Engineer: The target is an HTH rpiR-type domain-containing protein from Rhizobium, possibly just one domain: MIDISARRTAPHNYHHLNQLIASGQLDFPDQLRQVARFALANPEIVAFESSKTLATLCGVSPTSVSRFVRHVGFKDFREMKVLFQSRLREMAGPEAFSLAL
The starting design is a 76-residue minibinder: MEELRELWRIFSKRYARIIRRKKEKGVDPEVEARVRSILRELAIALASDDPELWEEAEEDGRKALKYLEENFKDFN

The two are predicted to dock like this:
């Protein structure tokens, strides 16, 4: 595989991924944007469902999910899943949203 | 923990059904919001190593399931 098109340092965490997308540094064709939008809005699904289920819920092919995973810089779906599980653990902490407390 | 995973399976299956219906003809937004909320709580508990979170999510999941089944046709 030619590495030139792969800016392939995966995001460090959910917030880094969100920031890359929000700033336009990470951009997507339409089908991959559907996956991005759904995943950021539904971290619980990414964390605990299969890539096939994610594809079905996004209305895209399983190949589109695989392309999204690679486009972002993850080695595979499991690496993305681990990142989203870490996000959910952050939300479990009493200080997850220091907004109300 | 085993009940927590079963509640996850129930609500994730219902959520998939809700998304499908929403694409076709819309869904009561309260049903969608409640299912999304409980899925998030269940997932946070599943990701944690905290038995108090597991127990709380299990109780909240049981209550939500009963409430939704009794009050909203779109949930079933």
């Amino acid at each position: 595989m030619i590495d030139i098109s792969a800016r392939r340092t995966a995001p460090h965490n959910y917030h880094h991924l969100n920031q890359l997308i929000a700033s336009g540094q990470l951009d997507f064709p339409d089908q991959l944007r559907q996956v991005a939008r759904f995943a950021l809005a539904n971290p619980e699904i990414v964390a605990f469902e299969s890539s096939k289920t994610l594809a079905t819920l996004c209305g895209v092919s399983p190949t589109s999910v695989s392309r999204f995973v690679r486009h972002v810089g993850f080695k595979d779906f499991r690496e993305m899943k681990v990142l989203f599980q870490s996000r959910l653990r952050e939300m479990a902490g009493p200080e997850a949203f220091s907004l109300a407390l | 923990m085993e009940e927590l995973r079963e509640l996850w399976r129930i609500f994730s299956k219902r959520y998939a059904r809700i998304i499908r219906r929403k694409k076709e003809k819309g869904v009561d937004p309260e049903v969608e919001a409640r299912v999304r909320s409980i899925l998030r709580e269940l997932a946070i508990a599943l990701a944690s190593d905290d038995p108090e979170l597991w127990e709380e999510a299990e109780e909240d999941g049981r209550k939500a399931l009963k409430y939704l089944e009794e009050n909203f046709k779109d949930f079933n």
Where do they meet?

Analyst: Mainly along the binder's first two helices. They cover a hydrophobic target surface including Ile45, Phe48, Leu57, Leu88, Met91 and Ala92, and make polar contacts with the target's Asn42, Glu44 and Glu49. All structures and binding effects here are model predictions, and experiments might show otherwise.

Engineer: In binder helix 2, Arg36 hydrogen-bonds to target Asn42, and Ala43 sits against target Glu44, Phe48 and Leu88. With R36Q/A43Y, would the binder hold on more firmly?

Analyst: No, it is predicted to hold far less firmly than the start, our reference. No reliable pose emerges. Tyrosine may not fit alanine's space, though the substitutions cannot be judged separately.

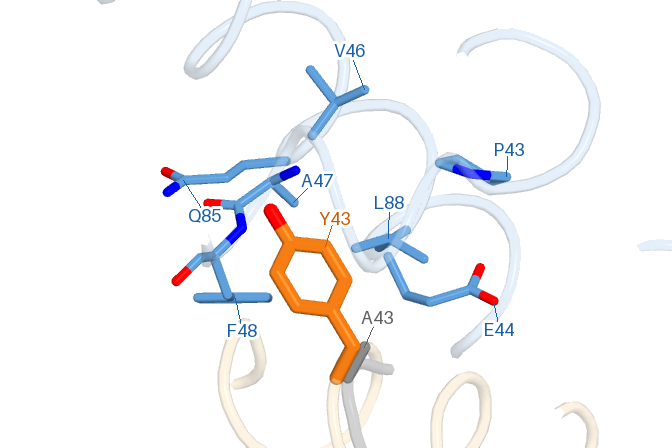
A43Y overlaid on the reference pose near target Glu44, Phe48 and Leu88, with the old side chain gray, the new one orange and target residues blue. In every panel, a dashed line is a polar contact in that particular model; some don't hold up in repeat predictions, and the text doesn't count them.

Engineer: A43L/L46I changes that alanine and binder Leu46, which rests on target Phe48. Harmful or helpful?

Analyst: Very harmful, by prediction, and the binder's placement becomes uncertain. Both substitutions stay hydrophobic, suggesting that shape matters around Phe48.

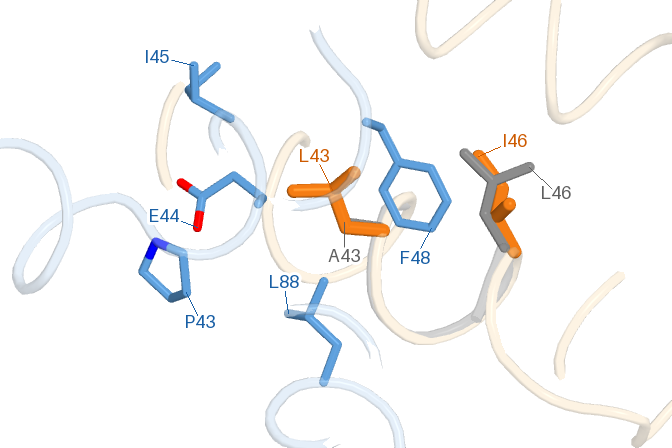
A43L/L46I on the reference pose, beside target Glu44, Phe48 and Leu88.

Engineer: Binder Ser12 in helix 1 hydrogen-bonds to target Glu49, and its loop residue Ser48 grazes target Ala92. If I order S12K/S48M, should I expect better or worse binding?

Analyst: Expect much worse, with no dependable pose. Lysine complements glutamate's charge but may be too long to replace serine here. Methionine could also contribute.

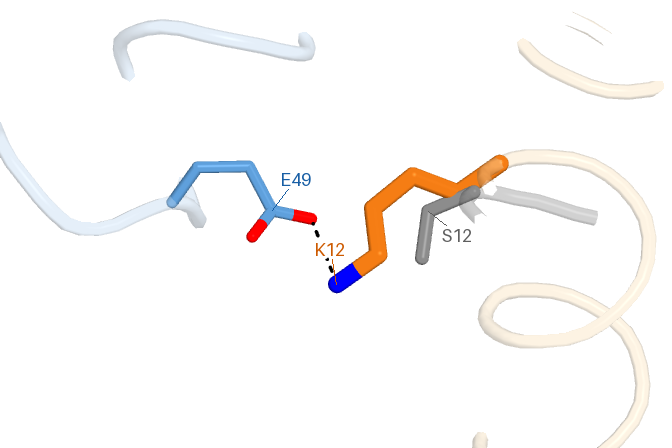
S12K beside target Glu49.

Engineer: Next to Ala43, binder Ile44 lies against target Met91 and Ala92. Would binding be better or worse after A43M/I44F?

Analyst: Far worse, the predictions say. The new contacts are uncertain, but enlarging adjacent side chains may push helix 2 off the target.

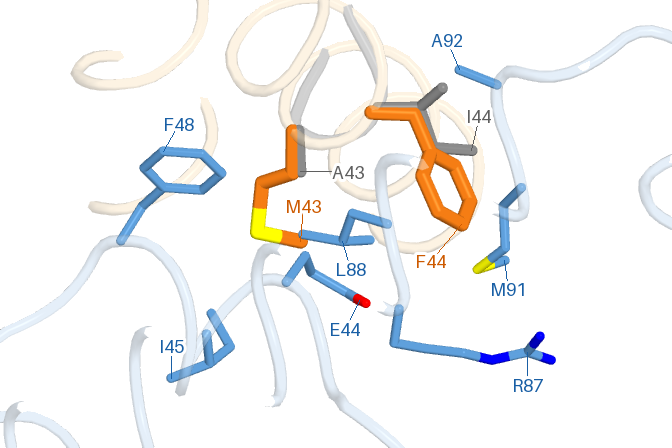
A43M/I44F on the reference pose, among target Phe48, Leu88, Met91 and Ala92.

Engineer: With I44R alone replacing that isoleucine, is binding tightened or loosened?

Analyst: Greatly loosened in the model, which finds no convincing arrangement. A long, charged side chain probably suits the nonpolar patch at target Met91 and Ala92 poorly.

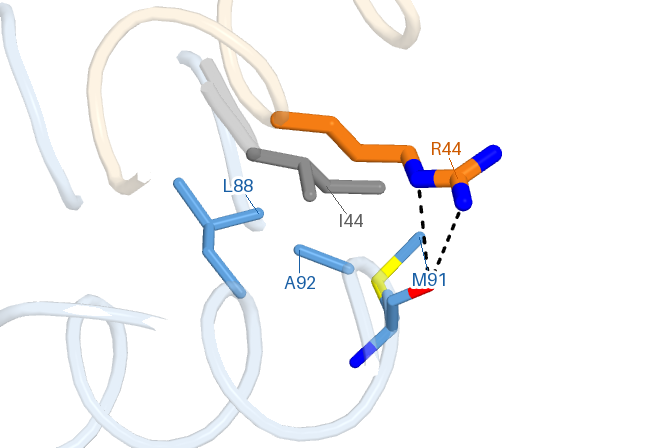
I44R near target Leu88, Met91 and Ala92.

Engineer: Binder Arg40 in helix 2 forms a salt bridge with target Glu44, hydrogen-bonds to the target's Ala41 backbone and leans on its Met91. Which way does R40M move binding?

Analyst: Downward, by prediction, leaving the pose unsettled. Methionine offers a flexible nonpolar chain but cannot replace those polar bonds, a likely reason for the drop.

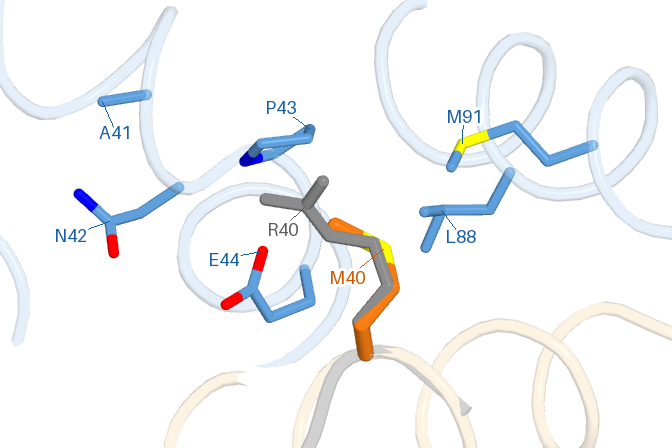
R40M near target Ala41, Glu44 and Met91.

Engineer: Binder Lys23 in helix 1 brushes target Thr56 and Gly59. Would K23L/A43S, which also replaces the alanine facing target Phe48, give a firmer hold?

Analyst: No, the computed hold is far weaker, without a trustworthy pose. Serine is small, so position 43 may be sensitive to polarity as well as size, although K23L could be responsible.

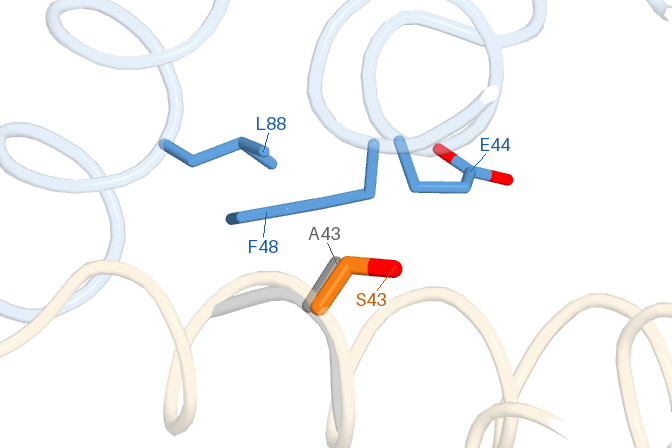
A43S on the reference pose, against target Glu44, Phe48 and Leu88.

Engineer: Is L46A, shortening the binder's leucine on target Phe48, harmful or helpful?

Analyst: It is predicted to be harmful. The geometry is unclear, but alanine probably leaves the aromatic ring less well covered.

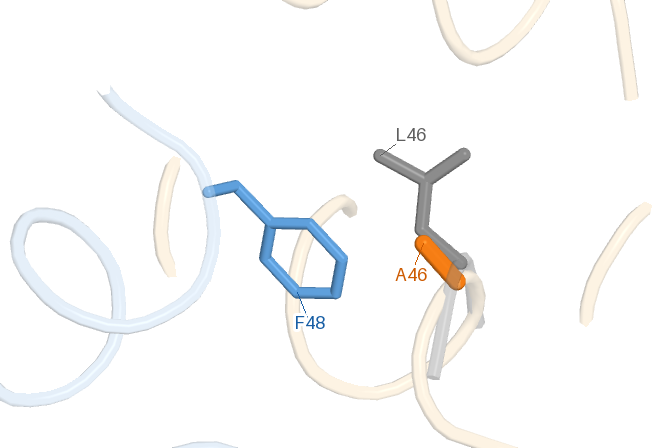
L46A beside target Phe48.

Engineer: S12N/A43I replaces the serine bonded to target Glu49 and the alanine against target Phe48. Is it a better or worse candidate to order than the reference?

Analyst: Much worse in predicted binding, and it cannot be placed reliably. Branched isoleucine may crowd the interface, or asparagine may miss serine's hydrogen bond.

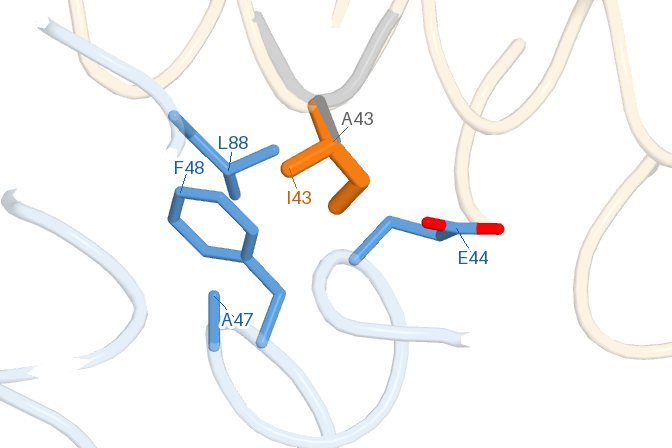
A43I on the reference pose, near target Glu44, Phe48 and Leu88.

Engineer: Binder Ser48 only skims target Ala92, and Asp60 in binder helix 3 has no consistent target partner. Would binding be better or worse after S48V/D60N?

Analyst: Better, as modelled, so this becomes the reference. Val48 rests against target Arg89, perhaps using that side chain's nonpolar stretch. Asn60 still lacks a steady partner, so contacts cannot explain any share it has in the gain.

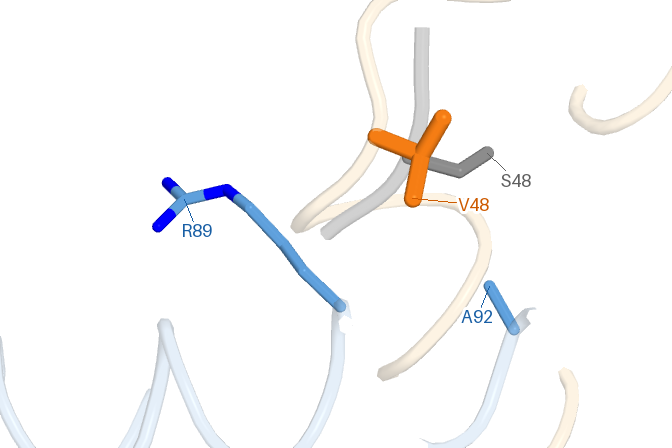
S48V near target Arg89 and Ala92.

Engineer: Binder Leu39 in helix 2 lightly touches target Glu44. Does L39H tighten or loosen binding?

Analyst: It loosens it, by the look of the prediction. His39 hydrogen-bonds to target Glu49, but binder Trp8 loses its bond to that glutamate, and binder Ala43 loses contact with target Leu88. The new bond seems a poor trade.

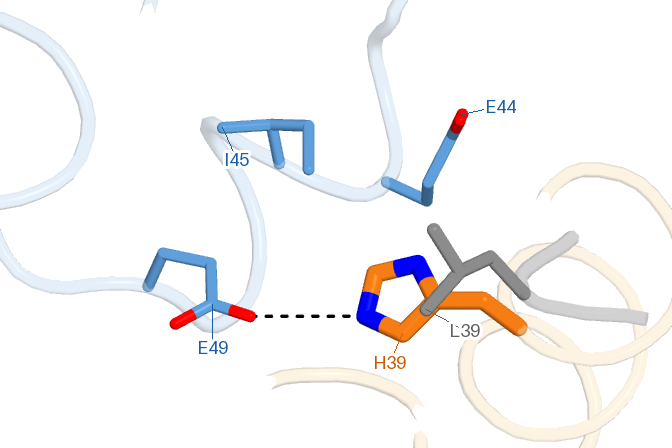
L39H near target Glu44, Ile45 and Glu49.

Engineer: Binder Ala43 and Leu46 both touch target Phe48. In which direction does A43Y/L46Y shift binding?

Analyst: Sharply downward in the predictions, with no clear pose. The space around Phe48 probably cannot accommodate these bulky rings.

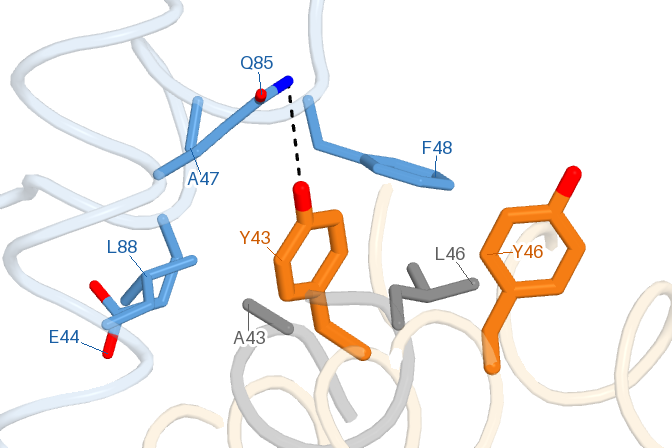
A43Y/L46Y around target Phe48, with Glu44 and Leu88 nearby.

Engineer: Binder Ala47 in helix 2 touches target Phe48 and Leu88, and its backbone hydrogen-bonds to target Arg89. Would L46V/A47W, also trimming the leucine on Phe48, hold more firmly?

Analyst: No, far less firmly, as computed, and its placement is doubtful. Tryptophan may obstruct the helix's close approach, while valine may fall short of Phe48.

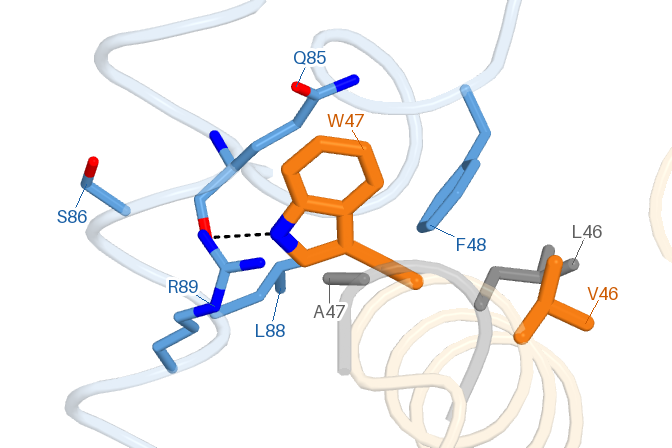
L46V/A47W near target Phe48, Leu88 and Arg89.

Engineer: Binder Ala16 in helix 1 just reaches target Leu57. Is A16Q harmful or helpful?

Analyst: Very helpful, by prediction, and it joins the reference. Gln16 lies against Leu57 and binder Ile19 gains contact with target Phe38, although binder Arg40 loses its bond to the target's Ala41 backbone. The longer side chain plausibly fills spare room, but these contacts only partly explain so large a gain.

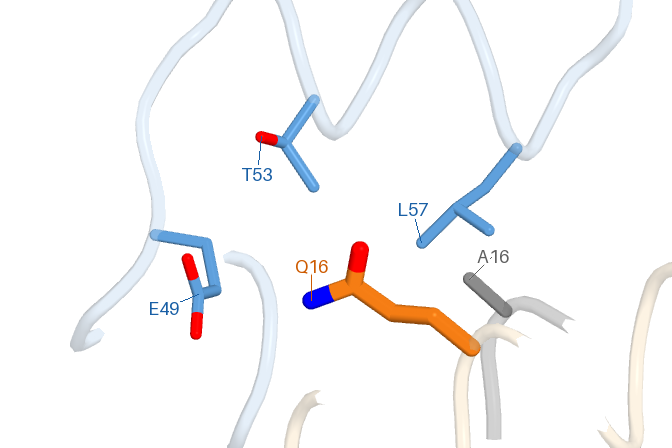
A16Q near target Glu49, Thr53 and Leu57.

Engineer: Binder Ser12 still bonds to target Glu49, and binder Arg40 pairs with target Glu44. Should I expect better or worse binding if I order S12A/R40Q?

Analyst: Expect far worse. Ala12 hardly reaches Glu49, Gln40 keeps only its contact with target Met91, and binder Tyr15 comes away from target Asn42. Losing these polar bonds to the glutamates is the likely cause, though each substitution's share is unknown.

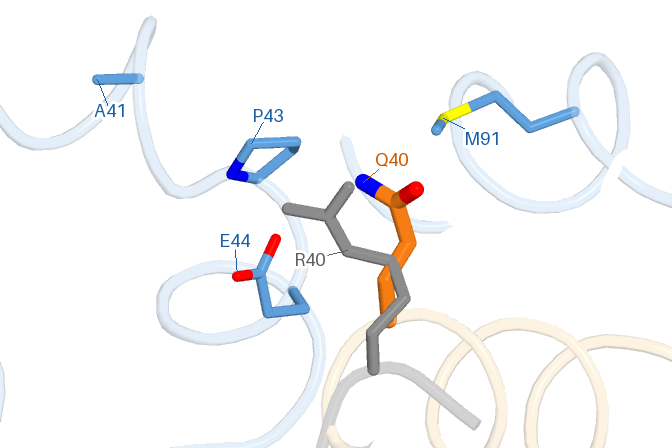
R40Q near target Glu44 and Met91.

Engineer: Would binding be better or worse with R40H alone replacing that salt-bridging arginine?

Analyst: Neither, it is predicted to be similar, so the reference keeps Arg40. His40 hydrogen-bonds to target Glu44 and still touches target Met91. Binder Arg36 trades its bond to target Asn42 for a salt bridge with Glu44, while binder Ile44 loses target Leu88. Keeping Glu44 engaged may be what compensates.

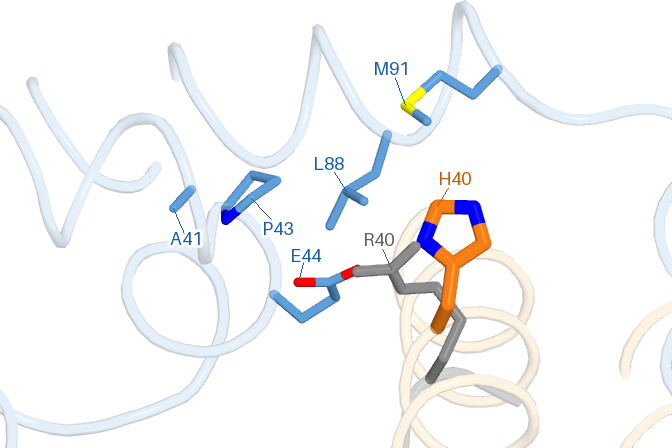
R40H near target Glu44, Leu88 and Met91.

Engineer: Binder Glu41 in helix 2 and Glu56 in helix 3 make no lasting target contacts. Does E41N/E56Q tighten or loosen binding?

Analyst: It tightens the modelled binding, and both enter the reference. Gln56 lies against Phe97 in the target's C-terminal tail and hydrogen-bonds to its backbone, while Asn41 grazes target Leu99. Binder Ile38 and Ala64 reach target Leu101, and binder Leu39 settles on target Glu44, though binder Ile44 loses target Leu88. Removing negative charges may make the binder more hospitable to this hydrophobic tail.

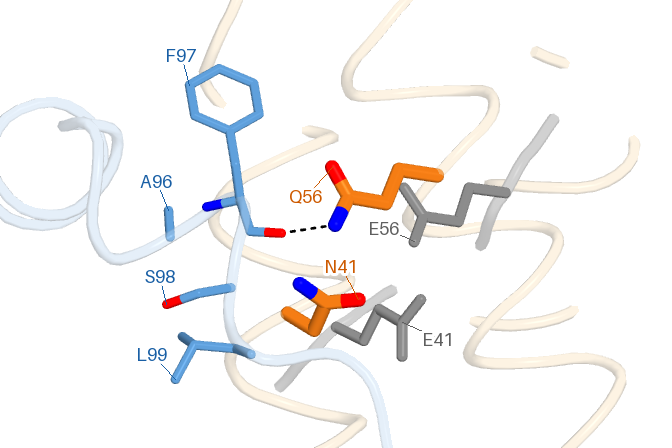
E41N/E56Q near target Phe97, Ser98 and Leu99.

Engineer: Binder Arg36 now hydrogen-bonds to the target's Asn42 and Ala41 backbone, and binder Asn60 touches target Ala100. Which way does R36Q/N60Y move binding?

Analyst: Upward, by prediction, making it the reference. Gln36 keeps those bonds and adds one to target Glu44, while Tyr60 spreads across target Leu99, Ala100 and Leu101. Binder Gln16 bonds to target Glu49 as binder Trp8 stops doing so. Binder Arg40 regains the Ala41 backbone and touches target Pro43, but binder Ile38 and Ala64 lose Leu101. The ring's broad contact and the rearranged hydrogen bonds may both help.

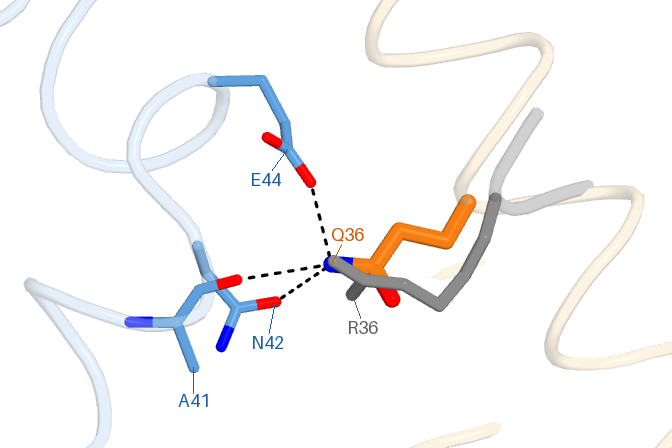
R36Q near target Ala41, Asn42 and Glu44.

Engineer: Which design is best overall?

Analyst: The one carrying A16Q/R36Q/E41N/S48V/E56Q/N60Y. It is predicted to bind far better than the start, with a confidently modelled interface. Its sequence is: MEELRELWRIFSKRYQRIIRRKKEKGVDPEVEARVQSILRNLAIALAVDDPELWEQAEEYGRKALKYLEENFKDFN

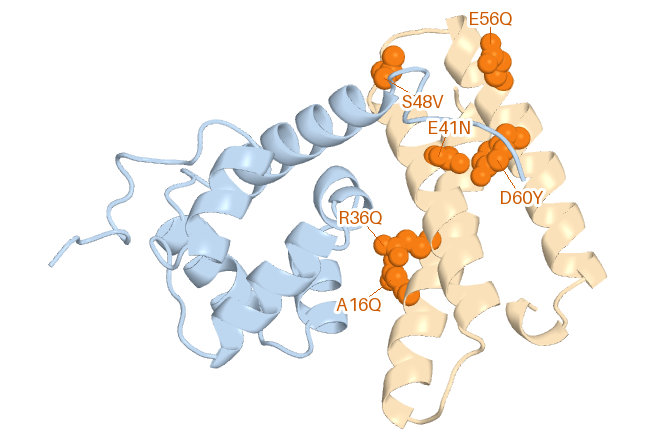
The whole final complex, with the target pale blue, the binder pale orange and side chains that differ from the start as orange spheres.

Engineer: What does this target want from a binder?

Analyst: The predictions favor a closely fitting nonpolar face on binder helix 2: small alanines at 43 and 47, Leu46 on target Phe48, and Ile44 on target Met91 and Ala92. Every design replacing either alanine fares far worse, though each also carries another substitution.

Around that core, they favor polar partners for the target's glutamates: binder Ser12 for Glu49, and arginine or histidine at binder position 40 for Glu44. Binder Gln16, reaching target Leu57, is the clearest individual gain. Supported only in pairs are binder Gln36, Val48 by target Arg89, and neutral Asn41 and Gln56 with aromatic Tyr60 toward the target's tail.

They disfavor crowding the binder's core contacts, putting arginine at 44 or histidine at 39, shrinking Leu46, and giving up position 40's polar bond to target Glu44.